Target, a DUF2750 domain-containing protein from Vibrionaceae: MKTDQSTPVEHFVDVSRQSGTIWGLHCKDGWVICDSAIYEKTDVMPFWSSREAAARHCIDEWSEFSPMAIPLKEFVNEWLVDLSNEAVMLGPDWGSDLCGEEVEPFDLMQRYLNVANFQ

Starting nanobody (VHH): QVQLQESGGGLVQAGGSLRLSCAASGGDSSLGPMAWFRQAPGKAREFAAGIMRITGRTDYEDSVKGRFTISRDNAKNTMYLQMNSLKPEDTAVYYCAAARAGKGVTLYSEEDYDYWGKGTQVTVSS

The predicted pose of the binder on its target:
């Protein structure tokens, strides 16, 4: 349940901005990618704002994966661009249901860039 | 610097098969989209097949659809082109190409690729 003060995507951005790190789930064969629960024929890639949040999901079908860090600058400048180009949505800080909010990479990129522009 | 090395070319009879490999080495950055281009004698270099980094979506030039299959192994930084049912018209130098991660390219636009191999000759005899 979202709070009035912070949505999942707002929390994801705030925490990752402070730590400088984004976490995905990775194995030797690649990264976790899921089918969208919202959009037909659409892939979603989940990311977490902390290692611990990501690690909770390394069970069952994802047991071969482990958390892997992505520097925030690389995430914003490279990952979000590539995800947008490939029409992949983001799942920020998904919980135990292995689903949640799905965000367009461009919208997420704008959130990071707007914060940088306050400098 | 990223270096791309093709292998697997050679001489084959029409109807035969070859498997090309492109190994990426050097550099410290992830590669984005990768593709095979080919250049027949006296012709411009043309897109043959391409593959996206994240989803693995592929695209193929019409004349090779159903006969060629592109794949990549991101753990080995290697891309492959399985070429089946080869025709004399497939005779060309095949070039491996890769774009930097975060560049946001289409698969078929030659000018969007940053790194190129030296090419490998494929010759299909009738």
């Amino acid at each position: 349940m979202k709070t009035d003060q912070s949505t999942p995507v707002e929390h994801f951005v705030d925490v990752s901005r402070q730590s400088g790190t984004i976490w995905g789930l990775h194995c030797k064969d690649g990264w976790v990618i899921c089918d969208s629960a919202i959009y037909e024929k659409t892939d979603v890639m989940p990311f977490w704002s902390s290692r611990e949040a990501a690690a909770r999901h390394c069970i069952d079908e994802w047991s071969e994966f482990s958390p892997m860090a992505i520097p925030l600058k690389e995430f914003v400048n490279e990952w979000l661009v590539d995800l947008s180009n490939e029409a992949v949505m983001l799942g920020p800080d998904w919980g135990s249901d292995l689903c949640g909010e799905e965000v367009e990479p461009f919208d997420l990129m704008q959130r990071y860039l707007n914060v940088a522009n306050f400098q | 610097q990223v270096q791309l090395q093709e292998s697997g070319g050679g001489l084959v009879q029409a109807g035969g098969s070859l498997r090309l490999s492109c190994a990426a080495s050097g550099g410290d950055s992830s590669l984005g989209p990768m593709a095979w281009f080919r250049q027949a004698p006296g012709k411009a270099r043309e897109f043959a097949a391409g593959i996206m980094r994240i989803t693995g979506r592929t695209d193929y030039e019409d004349s090779v659809k159903g006969r060629f299959t592109i794949s990549r192994d991101n753990a080995k930084n290697t891309m492959y082109l399985q070429m089946n049912s080869l025709k004399p018209e497939d005779t060309a130098v095949y070039y491996c190409a890769a774009a930097r991660a975060g560049k946001g390219v289409t698969l078929y636009s030659e000018e969007d690729y940053d790194y190129w191999g030296k090419g490998t000759q494929v010759t299909v005899s009738s």

The site is an acidic, partly hydrophobic patch centred on the target's helical residues E78 to E86. In the starting design, the binder's CDR2 lies against target W79, D82, L83 and E86, while its CDR3 backbone hydrogen-bonds to target D82 and N85. Numbering is sequential along each chain, not an antibody scheme. All structures are computed, and each effect comes from comparing predicted interfaces rather than from measurement.

## Variant 1: I54L and T55I

Introduced into this binder, I54L and T55I are a major setback for predicted binding. In the starting CDR2, I54 packs against target W79, D82, L83 and E86, and T55 hydrogen-bonds to target E86. The variant cannot be placed reliably. Leucine's different branching or the loss of threonine's hydroxyl could be responsible.

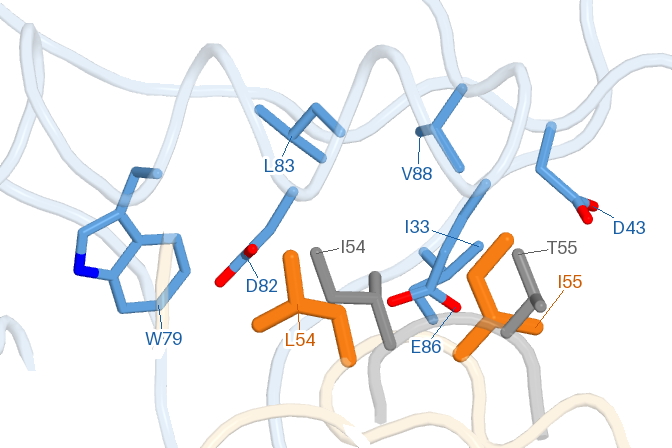
I54L and T55I near target W79, L83 and E86, with old side chains gray, new ones orange and target residues blue. Throughout, dashed lines are the polar contacts of just the one model drawn; the text counts only contacts that most of the models share.

## Variant 2: S30R

Against the target, the S30R variant is predicted to perform worse than the running best, still the starting design. S30, in CDR1, has no lasting contact with the target. Arginine might seem suited to an acidic surface, but the variant's pose is uncertain, so contacts cannot explain the drop.

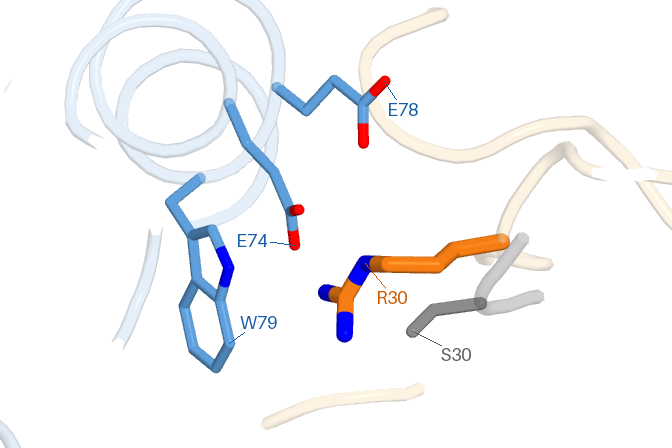
S30R beside target E74, E78 and W79.

## Variant 3: G104L

Swapping in G104L is expected to make the nanobody a stronger binder. G104, in CDR3, only grazes target V81, D82 and N85. Leucine rests against target V81 and N85, and binder A101 gains contact with target E78. Covering the valine with a nonpolar side chain probably helps seat the loop. G104L is carried forward.

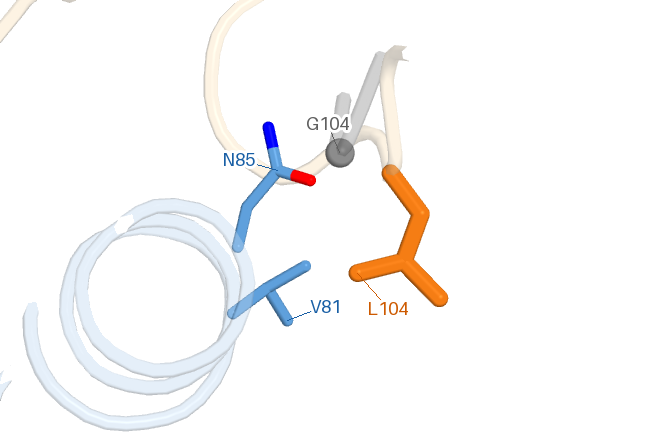
G104L beside target V81 and N85.

## Variant 4: T55N and L104T

When T55N and L104T are introduced, the modelled complex is much weaker, with no dependable pose. The mutations replace the threonine that bonds to and packs against target E86, along with the leucine covering target V81 and N85. Asparagine may not match threonine's geometry, and threonine offers less nonpolar surface than leucine, but their effects cannot be separated.

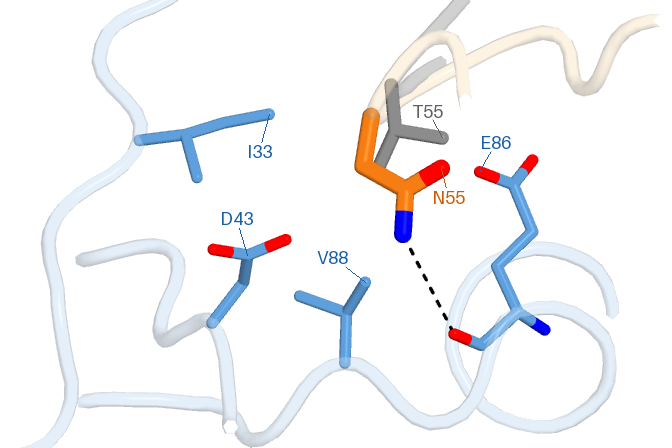
T55N near target I33, D43, E86 and V88.

## Variant 5: M52R

On this prediction, M52R would make binding far weaker. M52, in CDR2, packs against target E86. Arginine could in principle pair with that glutamate, yet no convincing binding mode emerges. The position may not accommodate a long, charged side chain.

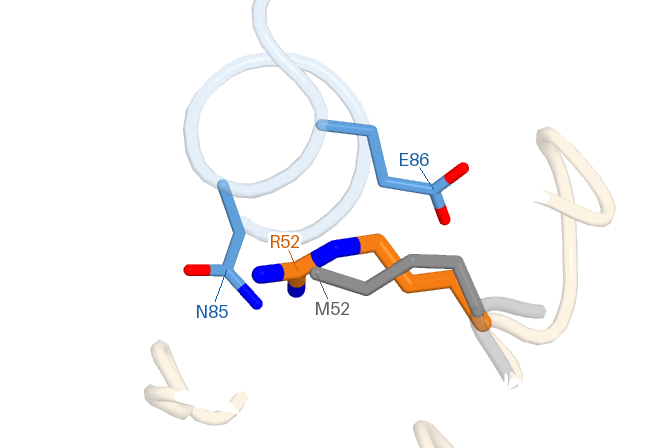
M52R near target N85 and E86, with the variant laid onto the earlier design's pose.

## Variant 6: R57K and V105S

Introduced together, R57K and V105S are an improvement for predicted binding. In CDR2, K57 keeps arginine's hydrogen bond to the backbone of target E86 and adds a salt bridge with target D43. In CDR3, S105 keeps valine's backbone bond to target N85 and adds one through its hydroxyl. Binder K103 also gains a backbone bond to that asparagine, while binder L104 loses contact with it. Either mutation could account for the gain, and both are carried forward.

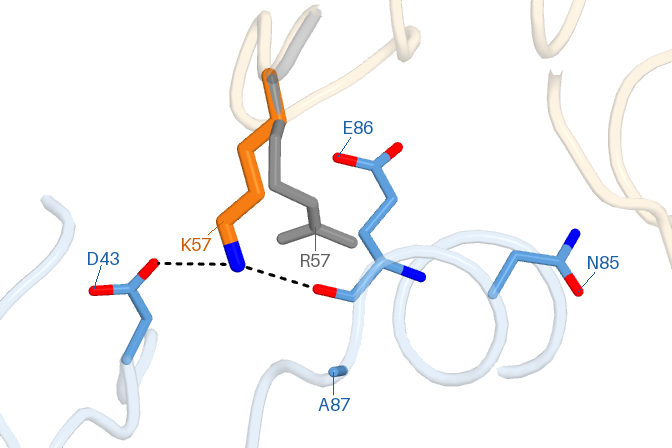
R57K beside target D43, N85, E86 and A87.

## Variant 7: R53F

Against the target, the R53F variant is predicted to perform far worse than the running best. R53, in CDR2, forms a salt bridge with target D82. Phenylalanine retains the backbone bond to target E86 but cannot pair charges, and binder K57 loses its bond to that glutamate's backbone. The salt bridge appears to help anchor the loop.

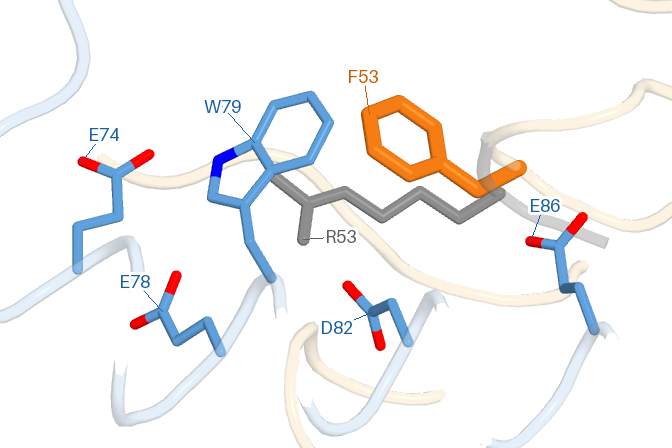
R53F near target W79, D82 and E86.

## Variant 8: K103G and S105N

Swapping in K103G and S105N is expected to leave an equally good binder. Both CDR3 positions keep their backbone bonds to target N85, although the bond from serine's hydroxyl disappears. This suggests that the main chain does most of the work here. The running best is unchanged.

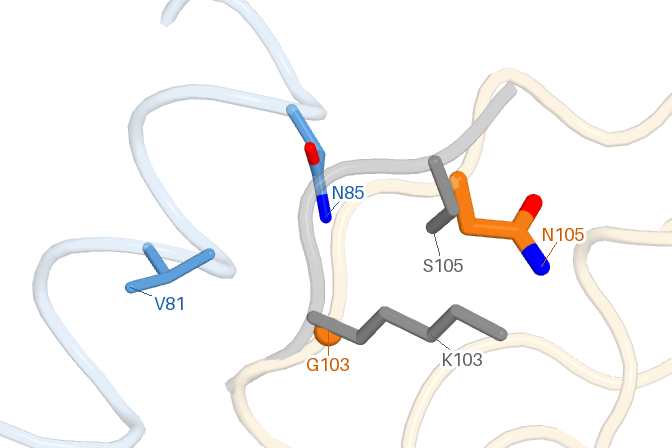
K103G and S105N near target V81 and N85.

## Variant 9: S30N and I54P

When S30N and I54P are introduced, the computed complex is much weaker. N30 gains a hydrogen bond to target E78, which serine only brushes. Where I54 contacts target M45, W79, D82, L83 and E86, proline reaches only W79 and L83. Binder positions 53, 54 and 55 all lose their backbone bonds to target E86. Proline, which has no amide hydrogen and constrains the loop, is the likelier cause.

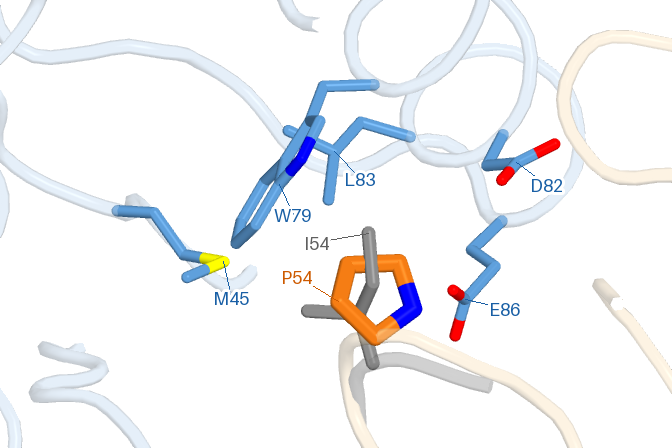
I54P among target M45, W79, D82, L83 and E86.

## Variant 10: R53I

On this prediction, R53I would make binding weaker. Like phenylalanine, isoleucine keeps the backbone bond to target E86 but gives up the salt bridge with target D82, and binder K57 again loses its hydrogen bond. Aromatic and aliphatic replacements both fall short, which points to a need for positive charge.

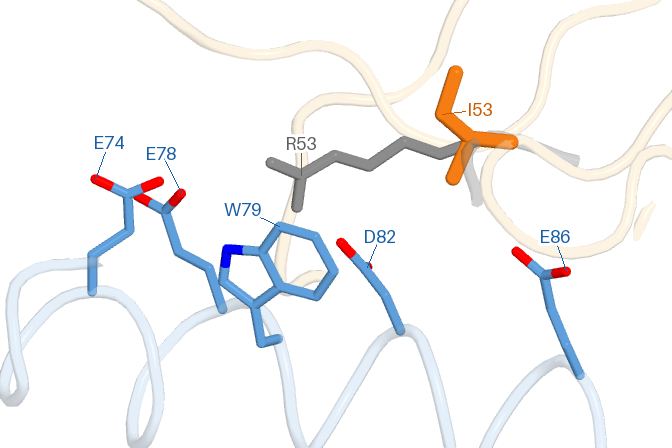
R53I near target W79, D82 and E86.

## Variant 11: M52Y and A101S

Introduced into this binder, M52Y and A101S improve predicted binding. Y52 preserves methionine's contact with target E86, and also packs against target N85 and hydrogen-bonds to its backbone. In CDR3, S101 stays against target E78 and adds a hydrogen bond to target D82. Each supplies a hydroxyl near a polar partner, so either may contribute. Both are carried forward.

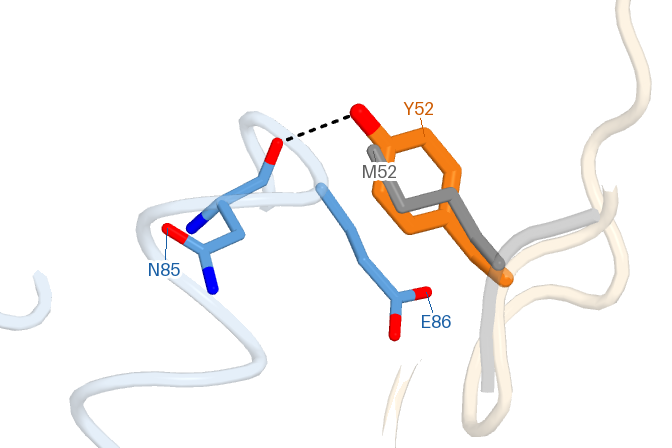
M52Y beside target N85 and E86.

## Variant 12: S30R and G32H

Against the target, the variant with S30R and G32H is predicted to perform worse than the running best. Neither original CDR1 residue engages the target much. R30 now forms salt bridges with target E74 and E78, while H32 lies against target D82 and E86 and hydrogen-bonds to the latter. These gains do not explain the decline, though S30R also fares worse alone.

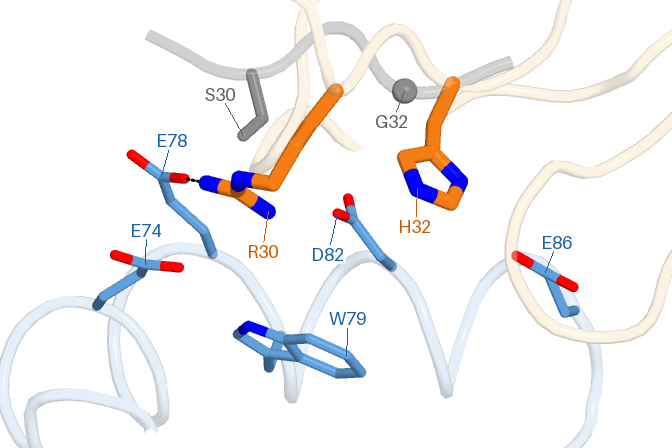
S30R and G32H near target E74, E78, D82 and E86.

## Variant 13: S29A and G102K

Swapping in S29A and G102K is expected to leave a much weaker binder. CDR1 position 29 has no persistent target contact before or after. In CDR3, K102 touches target E78 but lacks glycine's backbone bond to target D82. Binder S101 also loses its bond to target D82, binder K57 its bond to target E86, and binder T55 its contact with target I33. Glycine probably permits a close approach that lysine disrupts.

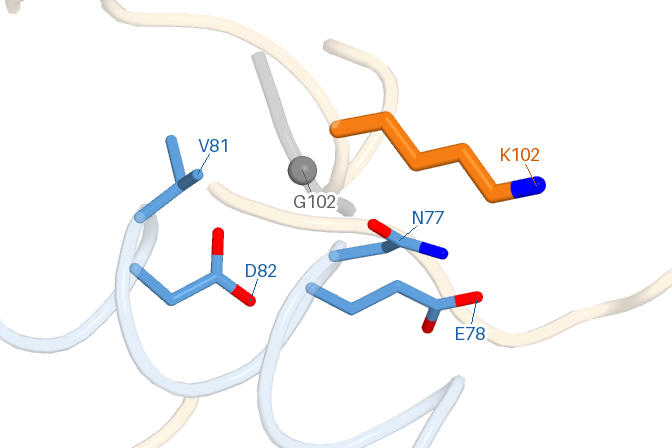
G102K near target N77, E78, V81 and D82.

## Variant 14: I54A and L104Y

When I54A and L104Y are introduced, the modelled complex is far weaker. A54 keeps the backbone bond to target E86 but loses all of isoleucine's packing, including that on target M45, W79 and L83. Y104 contacts target V81 as leucine does, and binder T55 picks up target V88. The vacated hydrophobic patch is the likeliest explanation, although tyrosine may share the blame.

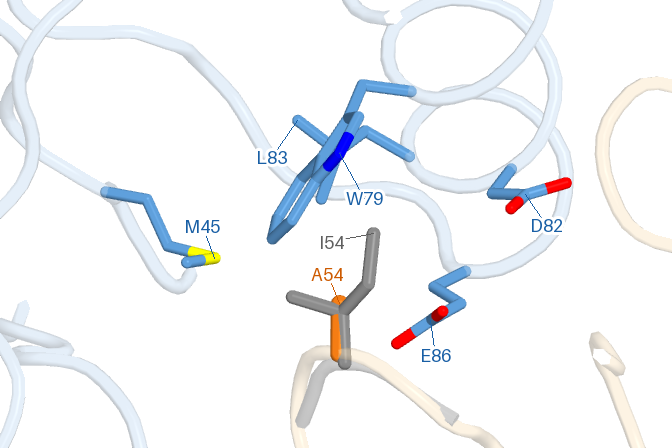
I54A among target M45, W79, D82, L83 and E86.

## Variant 15: K103S

On this prediction, K103S would make binding essentially no different. Serine keeps lysine's backbone bond to target N85, as glycine does, so the side chain seems to matter little. The running best stays as it is.

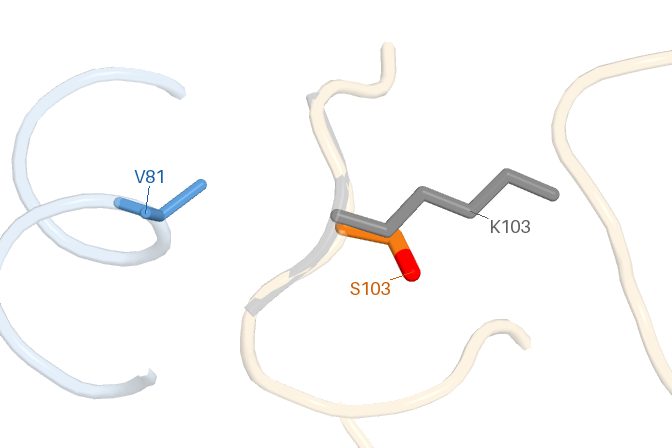
K103S near target V81.

## The final design

The overall best is variant 11, which carries M52Y, R57K, A101S, G104L and V105S. It has a confidently modelled interface and is predicted to bind far better than the starting design.

Final sequence: QVQLQESGGGLVQAGGSLRLSCAASGGDSSLGPMAWFRQAPGKAREFAAGIYRITGKTDYEDSVKGRFTISRDNAKNTMYLQMNSLKPEDTAVYYCAAARSGKLSTLYSEEDYDYWGKGTQVTVSS

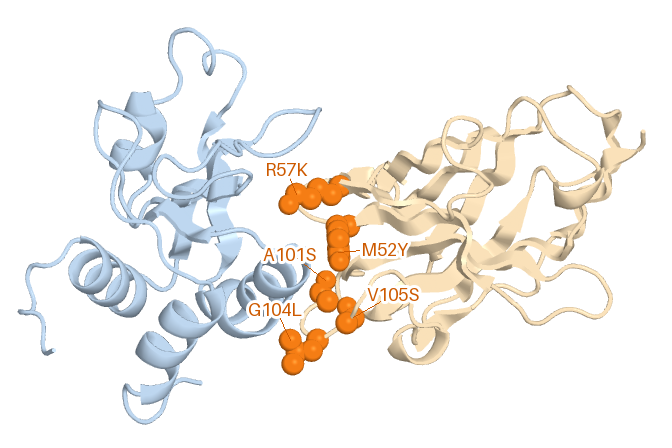
The final complex, with the target pale blue, the binder pale orange and side chains that differ from the start as orange spheres.

## What this target wants

In CDR2, the predictions favor I54 filling the patch of target M45, W79 and L83, R53 pairing with target D82, and T55 and the loop backbone bonding to target E86. Y52 against target N85 and K57 reaching target D43 fit well, though each arrives alongside another mutation.

In CDR3, they favor glycine at 102 for its backbone bond to target D82, and leucine at 104 over target V81. Serines at 101 and 105 offer hydrogen bonds to target D82 and N85 respectively, with unproven individual benefit. Position 103 tolerates lysine, serine or glycine.

The predictions argue against nonpolar replacements for R53, and caution against replacing I54, T55 or G102, although those are only changed in paired mutations. Arginine at 30 or 52 is also disfavored: on this acidic surface, positive charge appears to help only where it fits the existing pose.